Swapping residues in an antibody Fv against a YybH family protein

The target is a YybH family protein from Salegentibacter. Its site combines a helix with neighbouring strands and loops.

Target sequence: MKNSISLLMFILLISLSVHSQTAPANSANVEDVIHERTQMMVQKINDGDHKSFASFFAEDATMKLTGTEAFTGREAIAEAHRPMTENGMQIEIESDEIFYNEDFVTETGSYKIFTADGEQVDYGDFMTLWKNIDGNWQIYRDVISSSGK

Starting Fv: VH: DVQLQESGPSLVKPSQTLSLTCSVTGDSVTSGSWSWIRKFPGNRLEYMGYVNKSGEAIYNPSLKSRISITRDTSKNQYYLDLNSVTTEDTATYYCANYLGPYWGQGTLVTVSA VL: DIVLTQSPATLSVTPGNSVSLSCRASQSVLFLLHWYQQKSHESPRLLIKYAKVRESGIPSRFSGSGSGTDFTLSINSVETEDFGMYFCQQVFAPNQTFGGGTKLEIK

In silico complex, binder last:
């Protein structure tokens, strides 16, 4: 009877040791890649290049902004950003969480948009679904929730 | 210190091409994007289109078959050409930087036989 | 096209009183809406950009609010130089559009 308790304690100790392992290195590498791609994409907007910004999206990507119909495809996504880039607007993005599963990454975070003169005109949160397409991480679905009033 | 000035004819006959020039001072025409806007009798404003920093023009779809907006970087000017005009094209024409705040004084163009 | 409907068409006000001018878009334009003033024989004057940002040199009695489809230009304590036409403009779509205007006139 008393040997059953000792065996249970060993099983628990082994389970605790196994569950304390760190995340796989592949997950950490993907997080760094996605973070880098997000910053490169934001830089294209901040440089005034809405066409290069849109190249980070898959050809059949959709982008949903607060209060608009979804934009489908790179051309529509680029055109939706032309007024911002041609007016010198600046975007700040802060990534929060990155969830990796095989060929998909979900990135969450927050954003702020400023005029060229530094006035904040919008802020909010985003959720971006990245897809690995032929070894290249591209945005497949993007949802932006404005908190501006 | 950016200034824009429209120039061109004040009278154009129906079916002809309306051609206007905007002269830009205080900035380079390649450093900004530049628009044409018109105001009809009765205070209706219509955005006609713009030329961006790379020289690509974007037009109001209702004018797409008749309009051309171009620029000349050596003269620091940009242009409006509106083909096949009718009396309904009578308006005050403005050049302006993309999204403001700089506007020309405007030039009234009358389309009349 | 994105249609901007301004109301009222004419607004009569006694100087010193405050007014609000409405602009309603047929679909969301986010924050991408500008307000202009135009007096007789003058070029349009940018008052408010991006719904809320006052242009440099514009008196603080002018303010803008709203987002999406419903926008307001407010003028606190109207002055005699404020009478004239007011237009909203959406800059969301490449095919930009203006509202039909509101005439602000002395009561």
């Amino acid at each position: 009877m008393k040997n059953s308790i000792s065996l249970l304690m060993f099983i628990l100790l082994i389970s605790l040791s196994v569950h304390s392992q760190t995340a796989p290195a592949n997950s950490a590498n993907v997080e760094d890649v996605i973070h880098e791609r997000t910053q490169m994409m934001v830089q294209k907007i901040n440089d005034g290049d809405h066409k290069s910004f849109a190249s980070f999206f898959a050809e059949d990507a959709t982008m949903k902004l607060t209060g608009t119909e979804a934009f489908t495809g790179r051309e529509a996504i680029a055109e939706a950003h032309r007024p911002m880039t041609e007016n010198g607007m600046q975007i700040e993005i802060e990534s929060d969480e990155i969830f990796y599963n095989e060929d998909f990454v979900t990135e969450t975070g927050s954003y702020k948009i400023f005029t060229a003169d530094g006035e904040q005109v919008d802020y909010g949160d985003f959720m971006t679904l990245w897809k690995n397409i032929d070894g290249n991480w591209q945005i497949y679905r993007d949802v932006i929730s404005s908190s501006g009033k | 210190d950016v200034q824009l000035q429209e120039s061109g004819p004040s009278l154009v006959k129906p079916s002809q091409t309306l051609s206007l020039t905007c002269s830009v001072t205080g900035d380079s025409v390649t450093s900004g994007s530049w628009s044409w806007i018109r105001k009809f009798p009765g205070n209706r404003l219509e955005y006609m289109g713009y030329v961006n920093k790379s020289g690509e023009a974007i037009y109001n779809p209702s004018l797409k078959s008749r309009i051309s907006i171009t620029r000349d970087t050596s003269k620091n000017q940009y242009y409006l050409d509106l083909n096949s005009v009718t009396t309904e094209d009578t308006a005050t024409y403005y050049c302006a930087n993309y999204l403001g705040p700089y506007w020309g004084q405007g030039t009234l163009v009358t389309v009349s036989a | 096209d994105i249609v901007l409907t301004q109301s009222p068409a004419t607004l009569s006000v006694t100087p010193g009183n405050s007014v609000s001018l409405s602009c309603r878009a047929s679909q969301s334009v986010l924050f991408l809406l500008h307000w202009y003033q135009q007096k007789s024989h003058e070029s349009p004057r940018l008052l408010i950009k991006y719904a809320k940002v006052r242009e440099s040199g514009i008196p603080s009695r002018f303010s803008g609010s709203g987002s999406g489809t419903d926008f307001t230009l407010s003028i606190n304590s109207v002055e005699t130089e404020d009478f004239g036409m007011y237009f909203c403009q959406q800059v969301f779509a490449p095919n930009q559009t203006f509202g039909g205007g509101t005439k602000l006139e002395i009561k």

Binder residues are marked HC (heavy chain) or LC (light chain), and unmarked residues belong to the target. Numbering is sequential along each chain. The target helix presents the polar E79, R82, E86 and N87 alongside P83 and M84. Nearby are the hydrophobic M89, I113 and V121, and a loop running from T66 to F71. All structures and outcomes here come from a structure prediction model, so real binding may differ.

1. The first mutant is HC Y98D, in CDR-H3, where the tyrosine lies against E86. It comes out ahead of the starting design in the prediction and becomes the parent sequence. The aspartate has no lasting target contact, while LC L30 loses L65 and LC F92 loses F71. These contacts do not explain the gain.

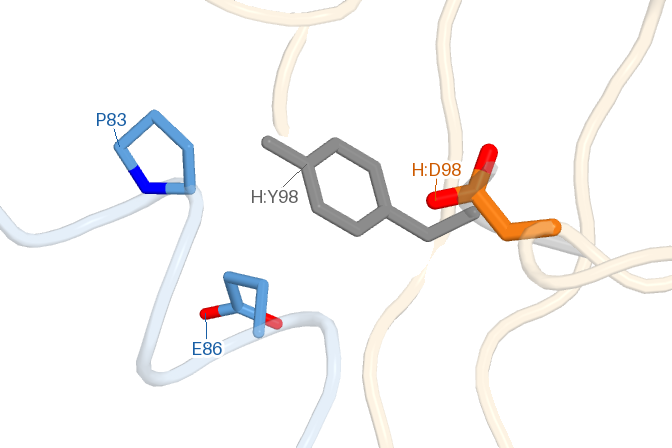
HC Y98D near P83 and E86, with the old side chain gray, the new one orange and target residues blue. Each close-up shows one of several predicted models, with close polar atoms joined by dashes; the discussion ignores those that don't recur across predictions.

2. LC L32W replaces a CDR-L1 leucine that rests on P83. The prediction puts this mutant ahead, and the swap is kept. Tryptophan spans P83, M84, N87 and M89, taking over the M89 contact from LC F31. Its broad ring probably covers a largely nonpolar surface that leucine cannot reach across.

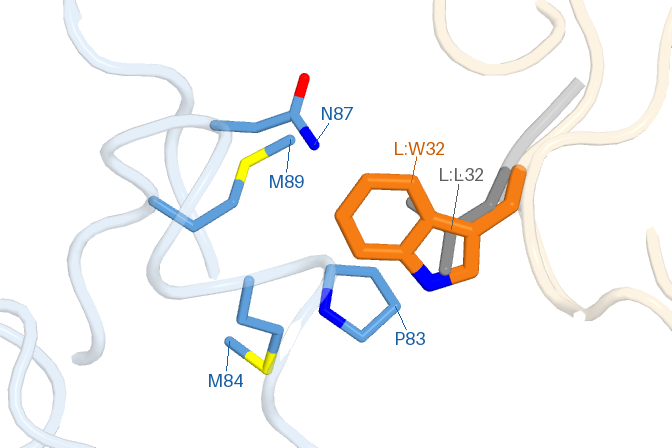
LC L32W with P83, M84, N87 and M89.

3. Next come HC Y50H/L99I and LC L30Y/F31V. In the parent sequence, HC Y50 hydrogen-bonds to E86, HC L99 meets N87, LC L30 grazes L65, T66 and T68, and LC F31 sits against I113, V121 and D122. The mutant falls far behind, with no reliable placement on the target. Disturbing the helix and strand contacts together may be too much, but no single swap can be blamed.

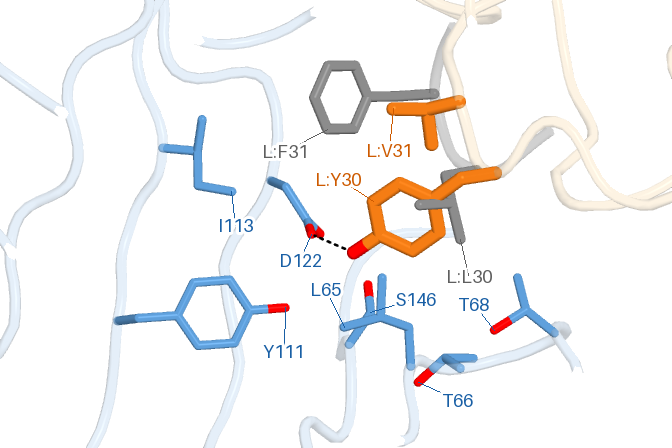
LC L30Y/F31V among L65, T66, T68, I113 and D122.

4. HC D98Y restores the original tyrosine, paired with LC A93G in CDR-L3. Neither outgoing residue contacts the target consistently. The pair comes out far behind. Tyrosine returns to E86, but HC Y50 loses its hydrogen bond there and LC W32 loses N87. Either the returning ring or a more flexible CDR-L3 could be responsible.

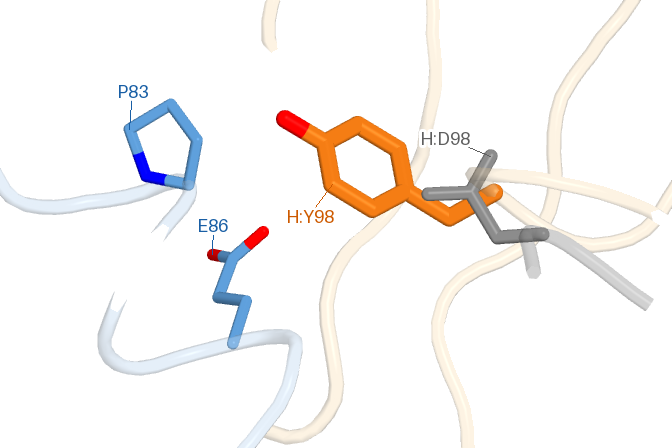
HC D98Y beside P83 and E86.

5. LC F31R puts arginine in place of the CDR-L1 ring that covers I113, V121 and D122. In the prediction it trails by a wide margin, and the complex has no dependable pose. Although D122 offers an opposite charge, the patch is largely hydrophobic and probably suits a flat nonpolar ring better.

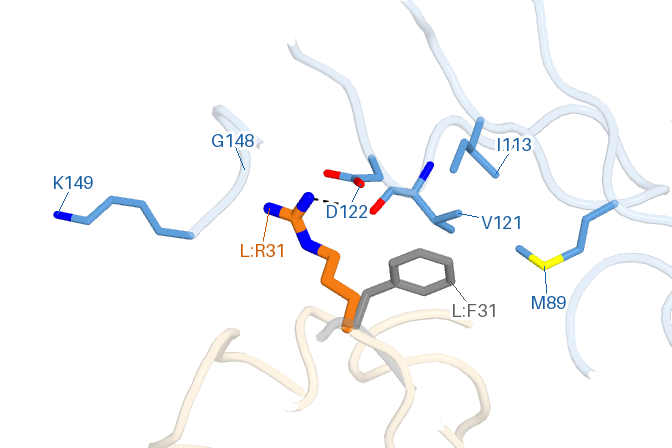
LC F31R with M89, I113, V121 and D122.

6. LC S28D changes a CDR-L1 serine lying against G67. This mutant ends up far behind, even though aspartate keeps G67 and adds T68. The contacts give no clear reason; one possibility is the cost of shielding a carboxylate from water without a positive partner.

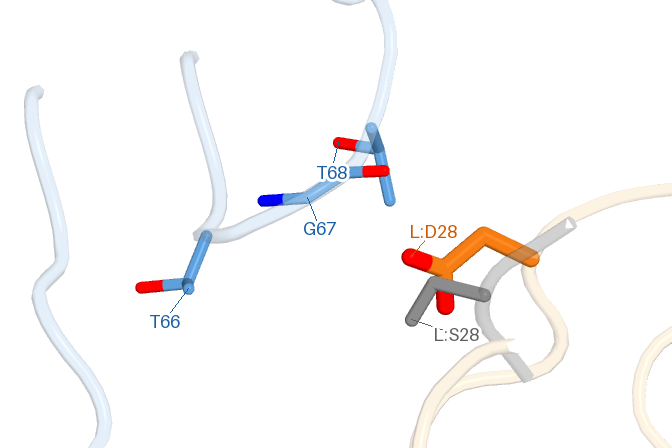
LC S28D next to T66, G67 and T68.

7. HC E56D is combined with LC S28T/L30Q/Y50I. HC E56 forms a salt bridge with R82, and LC S28 and LC L30 border the loop around G67. LC Y50, in CDR-L2, hydrogen-bonds to N87 and lies across M89, T115 and V121. The prediction places the mutant far behind. The pose shifts: LC I50 retains only M89, HC D56 approaches the like-charged E75, and HC Y50 moves from E86 to E79. Losing the tyrosine and the salt bridge plausibly matters, though the swaps are not separated.

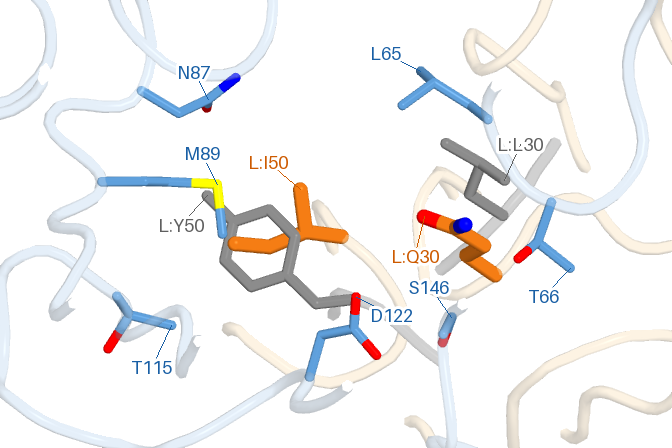
LC L30Q/Y50I with T66, N87, M89, T115, D122 and S146.

8. This mutant carries HC I58L and LC S28N/K52P/F92D. HC I58 and LC K52 lightly touch R82 and K149 respectively, LC S28 meets G67, and LC F92 rests on T68. It comes out far behind, and the model cannot place it with confidence. Proline may distort CDR-L2, and aspartate may be a poor substitute for a packing ring in CDR-L3.

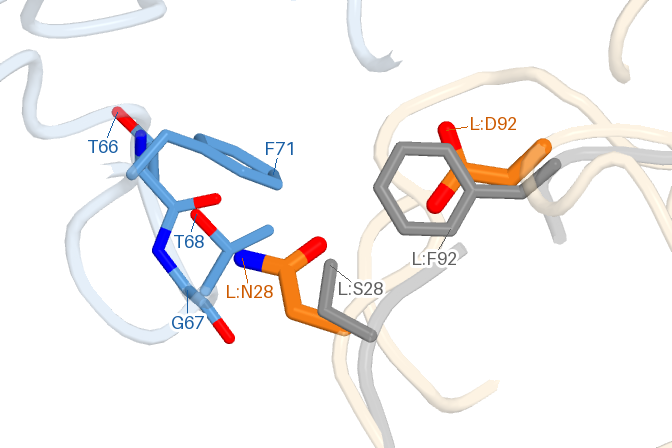
LC S28N/F92D laid onto the parent sequence's pose, with T66, G67, T68 and F71.

9. LC L30I alters the leucine that skims L65, T66 and T68. The mutant lands behind the parent sequence. Isoleucine makes the same faint contacts, while HC N52 loses its hydrogen bond to E86. Branching closer to the backbone might nudge CDR-L1, but the local contacts leave the result unexplained.

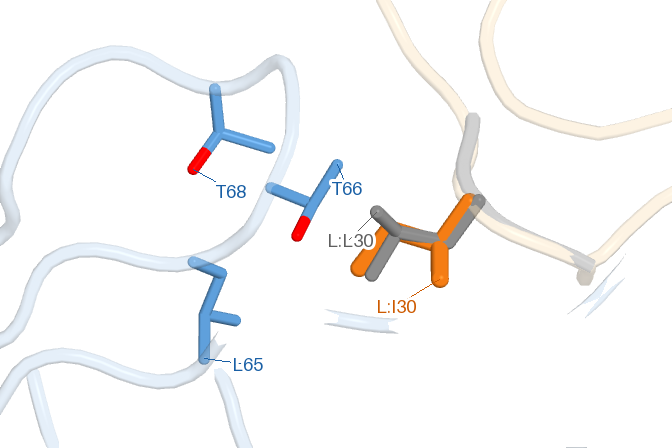
LC L30I beside L65, T66 and T68.

10. HC E56D and LC Y50N shorten, respectively, the partner of R82 and the side chain covering N87, M89, T115 and V121. Together they finish far behind, without a trustworthy pose. Asparagine can form hydrogen bonds but lacks tyrosine's broad face, and aspartate may not reach R82. As in mutant 7, either position could account for the loss.

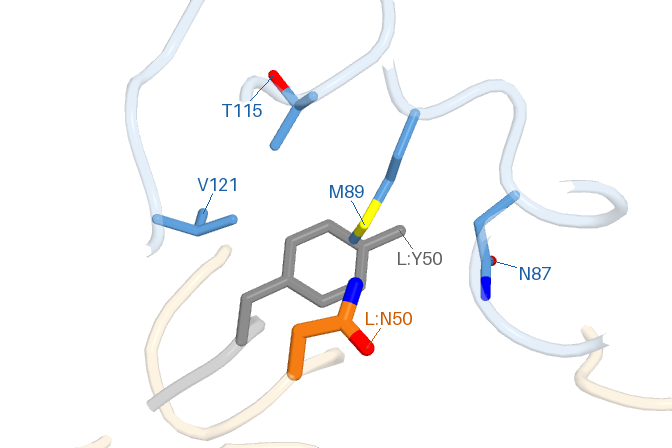
LC Y50N with N87, M89, T115 and V121.

11. HC V29I enlarges a CDR-H1 residue that has no regular contact with the target. The prediction is about level, so the parent sequence stays. Isoleucine also remains out of the interface, which probably explains the indifference.

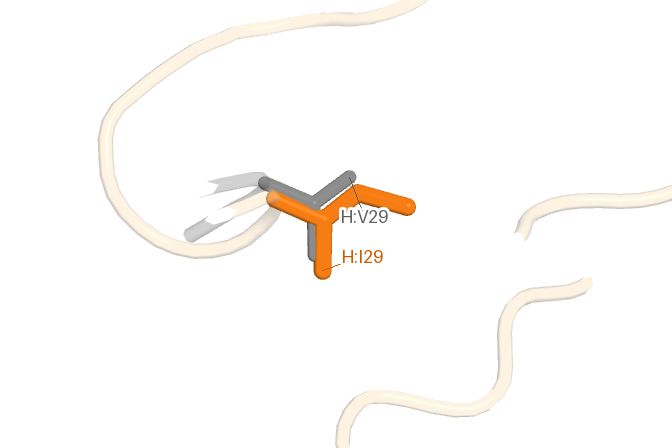
HC V29I, with no target residue close enough to draw.

12. HC D98Y/L99Q/P101D remodels CDR-H3, alongside LC E55V in CDR-L2. Of the old residues, only HC L99 steadily touches the target, at N87. The mutant comes out ahead, and all four swaps carry forward. HC Q99 hydrogen-bonds to the backbone of E86, HC Y98 leans on E86, and LC K52 settles against K149, although HC N52 loses its E86 bond. Given mutants 1 and 4, the tyrosine may depend on its neighbours or simply be carried by the other swaps.

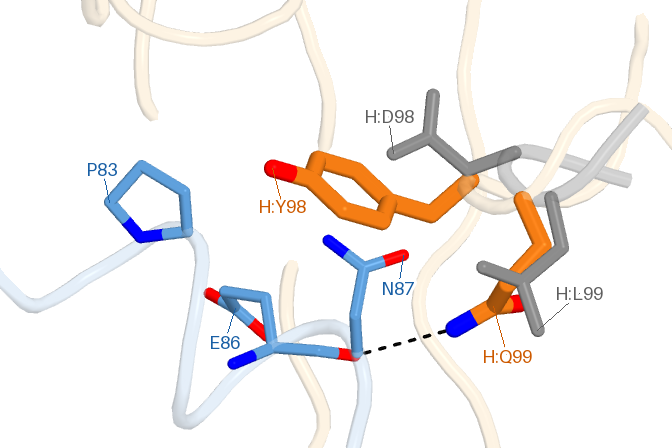
HC D98Y/L99Q with P83, E86 and N87.

13. HC V29I, away from the interface, is paired with LC W32L, which removes the ring over P83, M84, N87 and M89. The prediction puts the pair behind. Leucine only brushes P83, while LC F31 regains M89 and LC K49 forms a salt bridge with D117. Since HC V29I was neutral alone, losing tryptophan is the likely cause, in agreement with mutant 2.

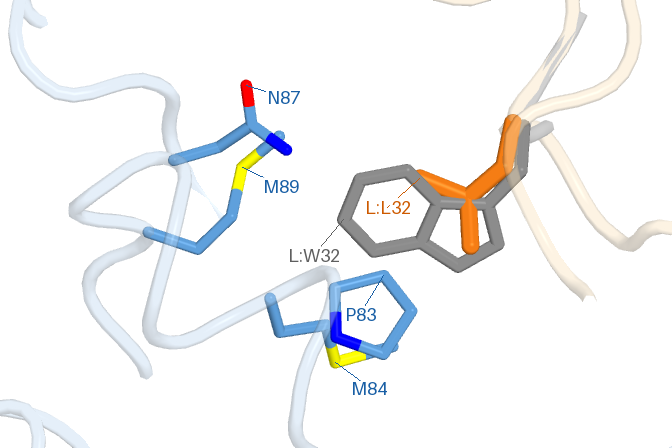
LC W32L with P83, M84, N87 and M89.

14. LC F31L exchanges the ring on I113, V121 and D122 for an aliphatic side chain. The mutant drops far behind. Leucine keeps just a slight touch on V121, and both the HC E56 salt bridge and the contact of LC S28 with G67 disappear. Taken with mutant 5, this suggests that the position needs phenylalanine's size and shape as well as its hydrophobicity.

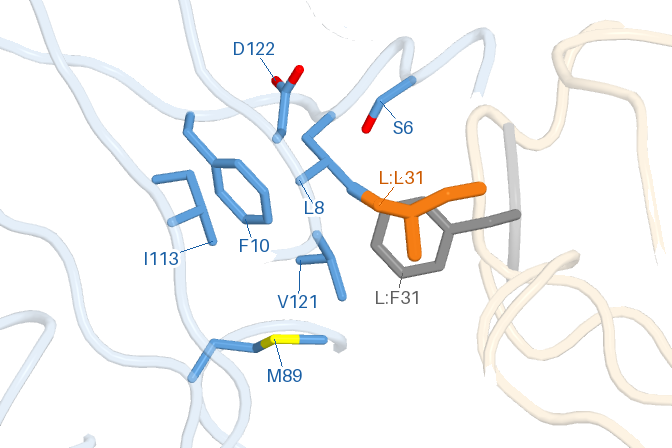
LC F31L with M89, I113, V121 and D122.

15. LC K52Y/F92N replaces a lysine hydrogen-bonded to the K149 backbone and a phenylalanine lying on T68 and F71. It comes out behind in the prediction. LC Y52 still meets K149 but without the bond, and LC N92 only grazes P83. HC N52 regains its E86 bond, apparently too little to offset these losses.

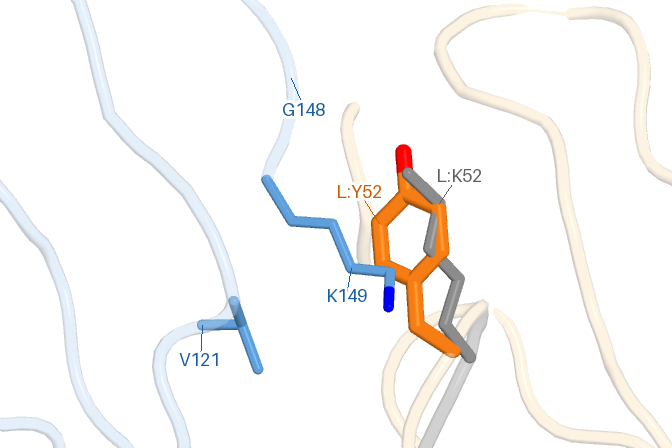
LC K52Y near V121, G148 and K149.

16. HC S33G removes a CDR-H1 hydroxyl that hydrogen-bonds to E86, and LC V91I extends a CDR-L3 valine in marginal contact with P83. This mutant moves ahead and becomes the parent sequence. Glycine has no stable contact, HC N52 now bonds to E86, and LC I91 lightly touches P83 and N87. The helix may fit better with this exchange of partners, but neither swap is tested alone.

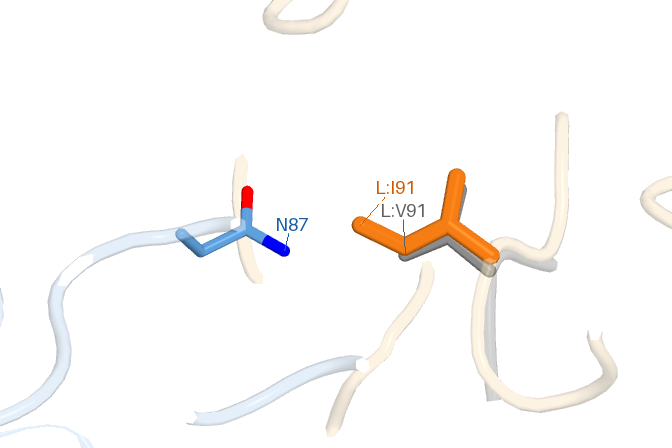
LC V91I beside N87.

17. HC Y98Q/Q99K accompanies LC F92I/P94R. HC Y98 rests on E86, HC Q99 now only skims E86 and N87, LC F92 covers T68 and F71, and LC P94 just reaches E79. The mutant falls behind despite new polar contacts: HC Q98 bonds to E86, LC I92 makes a backbone hydrogen bond with R82, and LC R94 forms a salt bridge with E79. However, LC R94 also sits near the positive R82, which loses its bridge to HC E56. That repulsion, the lost aromatic packing and a lost bond from HC N52 to E86 may outweigh the gains.

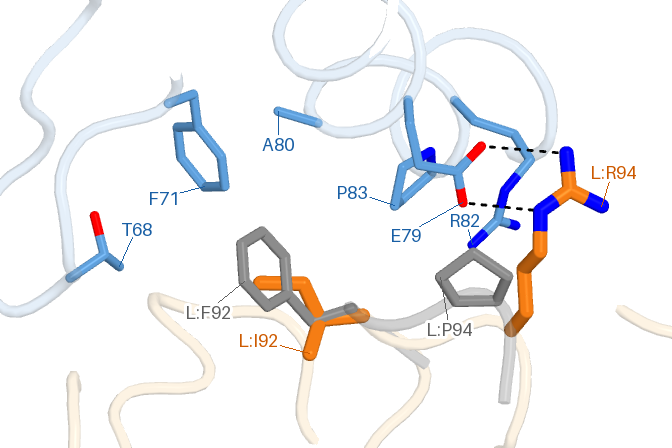
LC F92I/P94R with T68, F71, E79, R82 and P83.

The best design is mutant 16, far ahead of the start in the prediction and with a confidently modelled interface. It carries HC S33G/L99Q/P101D and LC L32W/E55V/V91I.

Final Fv: VH: DVQLQESGPSLVKPSQTLSLTCSVTGDSVTSGGWSWIRKFPGNRLEYMGYVNKSGEAIYNPSLKSRISITRDTSKNQYYLDLNSVTTEDTATYYCANYQGDYWGQGTLVTVSA VL: DIVLTQSPATLSVTPGNSVSLSCRASQSVLFWLHWYQQKSHESPRLLIKYAKVRVSGIPSRFSGSGSGTDFTLSINSVETEDFGMYFCQQIFAPNQTFGGGTKLEIK

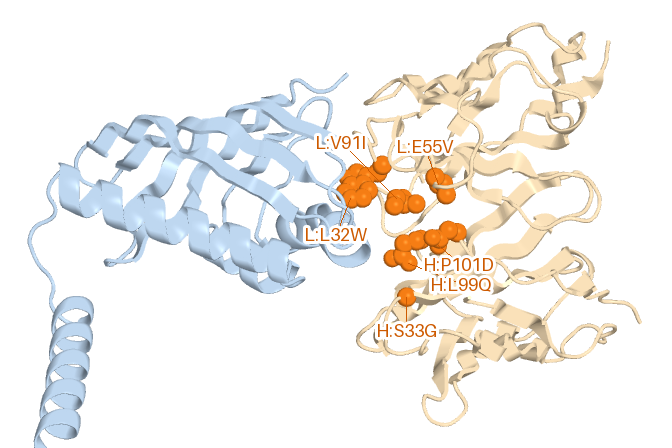
The final complex, with the target pale blue, the binder pale orange and side chains that differ from the start as orange spheres.

Against this target, the predictions favor large LC aromatics on the hydrophobic surface. The evidence is clearest for LC W32 over P83, M84, N87 and M89, and for LC F31 on I113, V121 and D122. LC Y50, bonded to N87, and LC F92, on T68 and F71, also look worth keeping, though they are only changed in combinations. On the helix's charged face, the favored design uses CDR-H2: HC Y50 and HC N52 donate hydrogen bonds to E86, and HC E56 pairs with R82. HC Y98 also lies on E86, but its value is uncertain.

The predictions disfavor shrinking the LC aromatics, placing arginine at LC 31 or aspartate at LC 28, and even the conservative isoleucine at LC 30. Added polar contacts are not expected to improve binding when they come at the expense of ring packing and put a positive charge beside R82.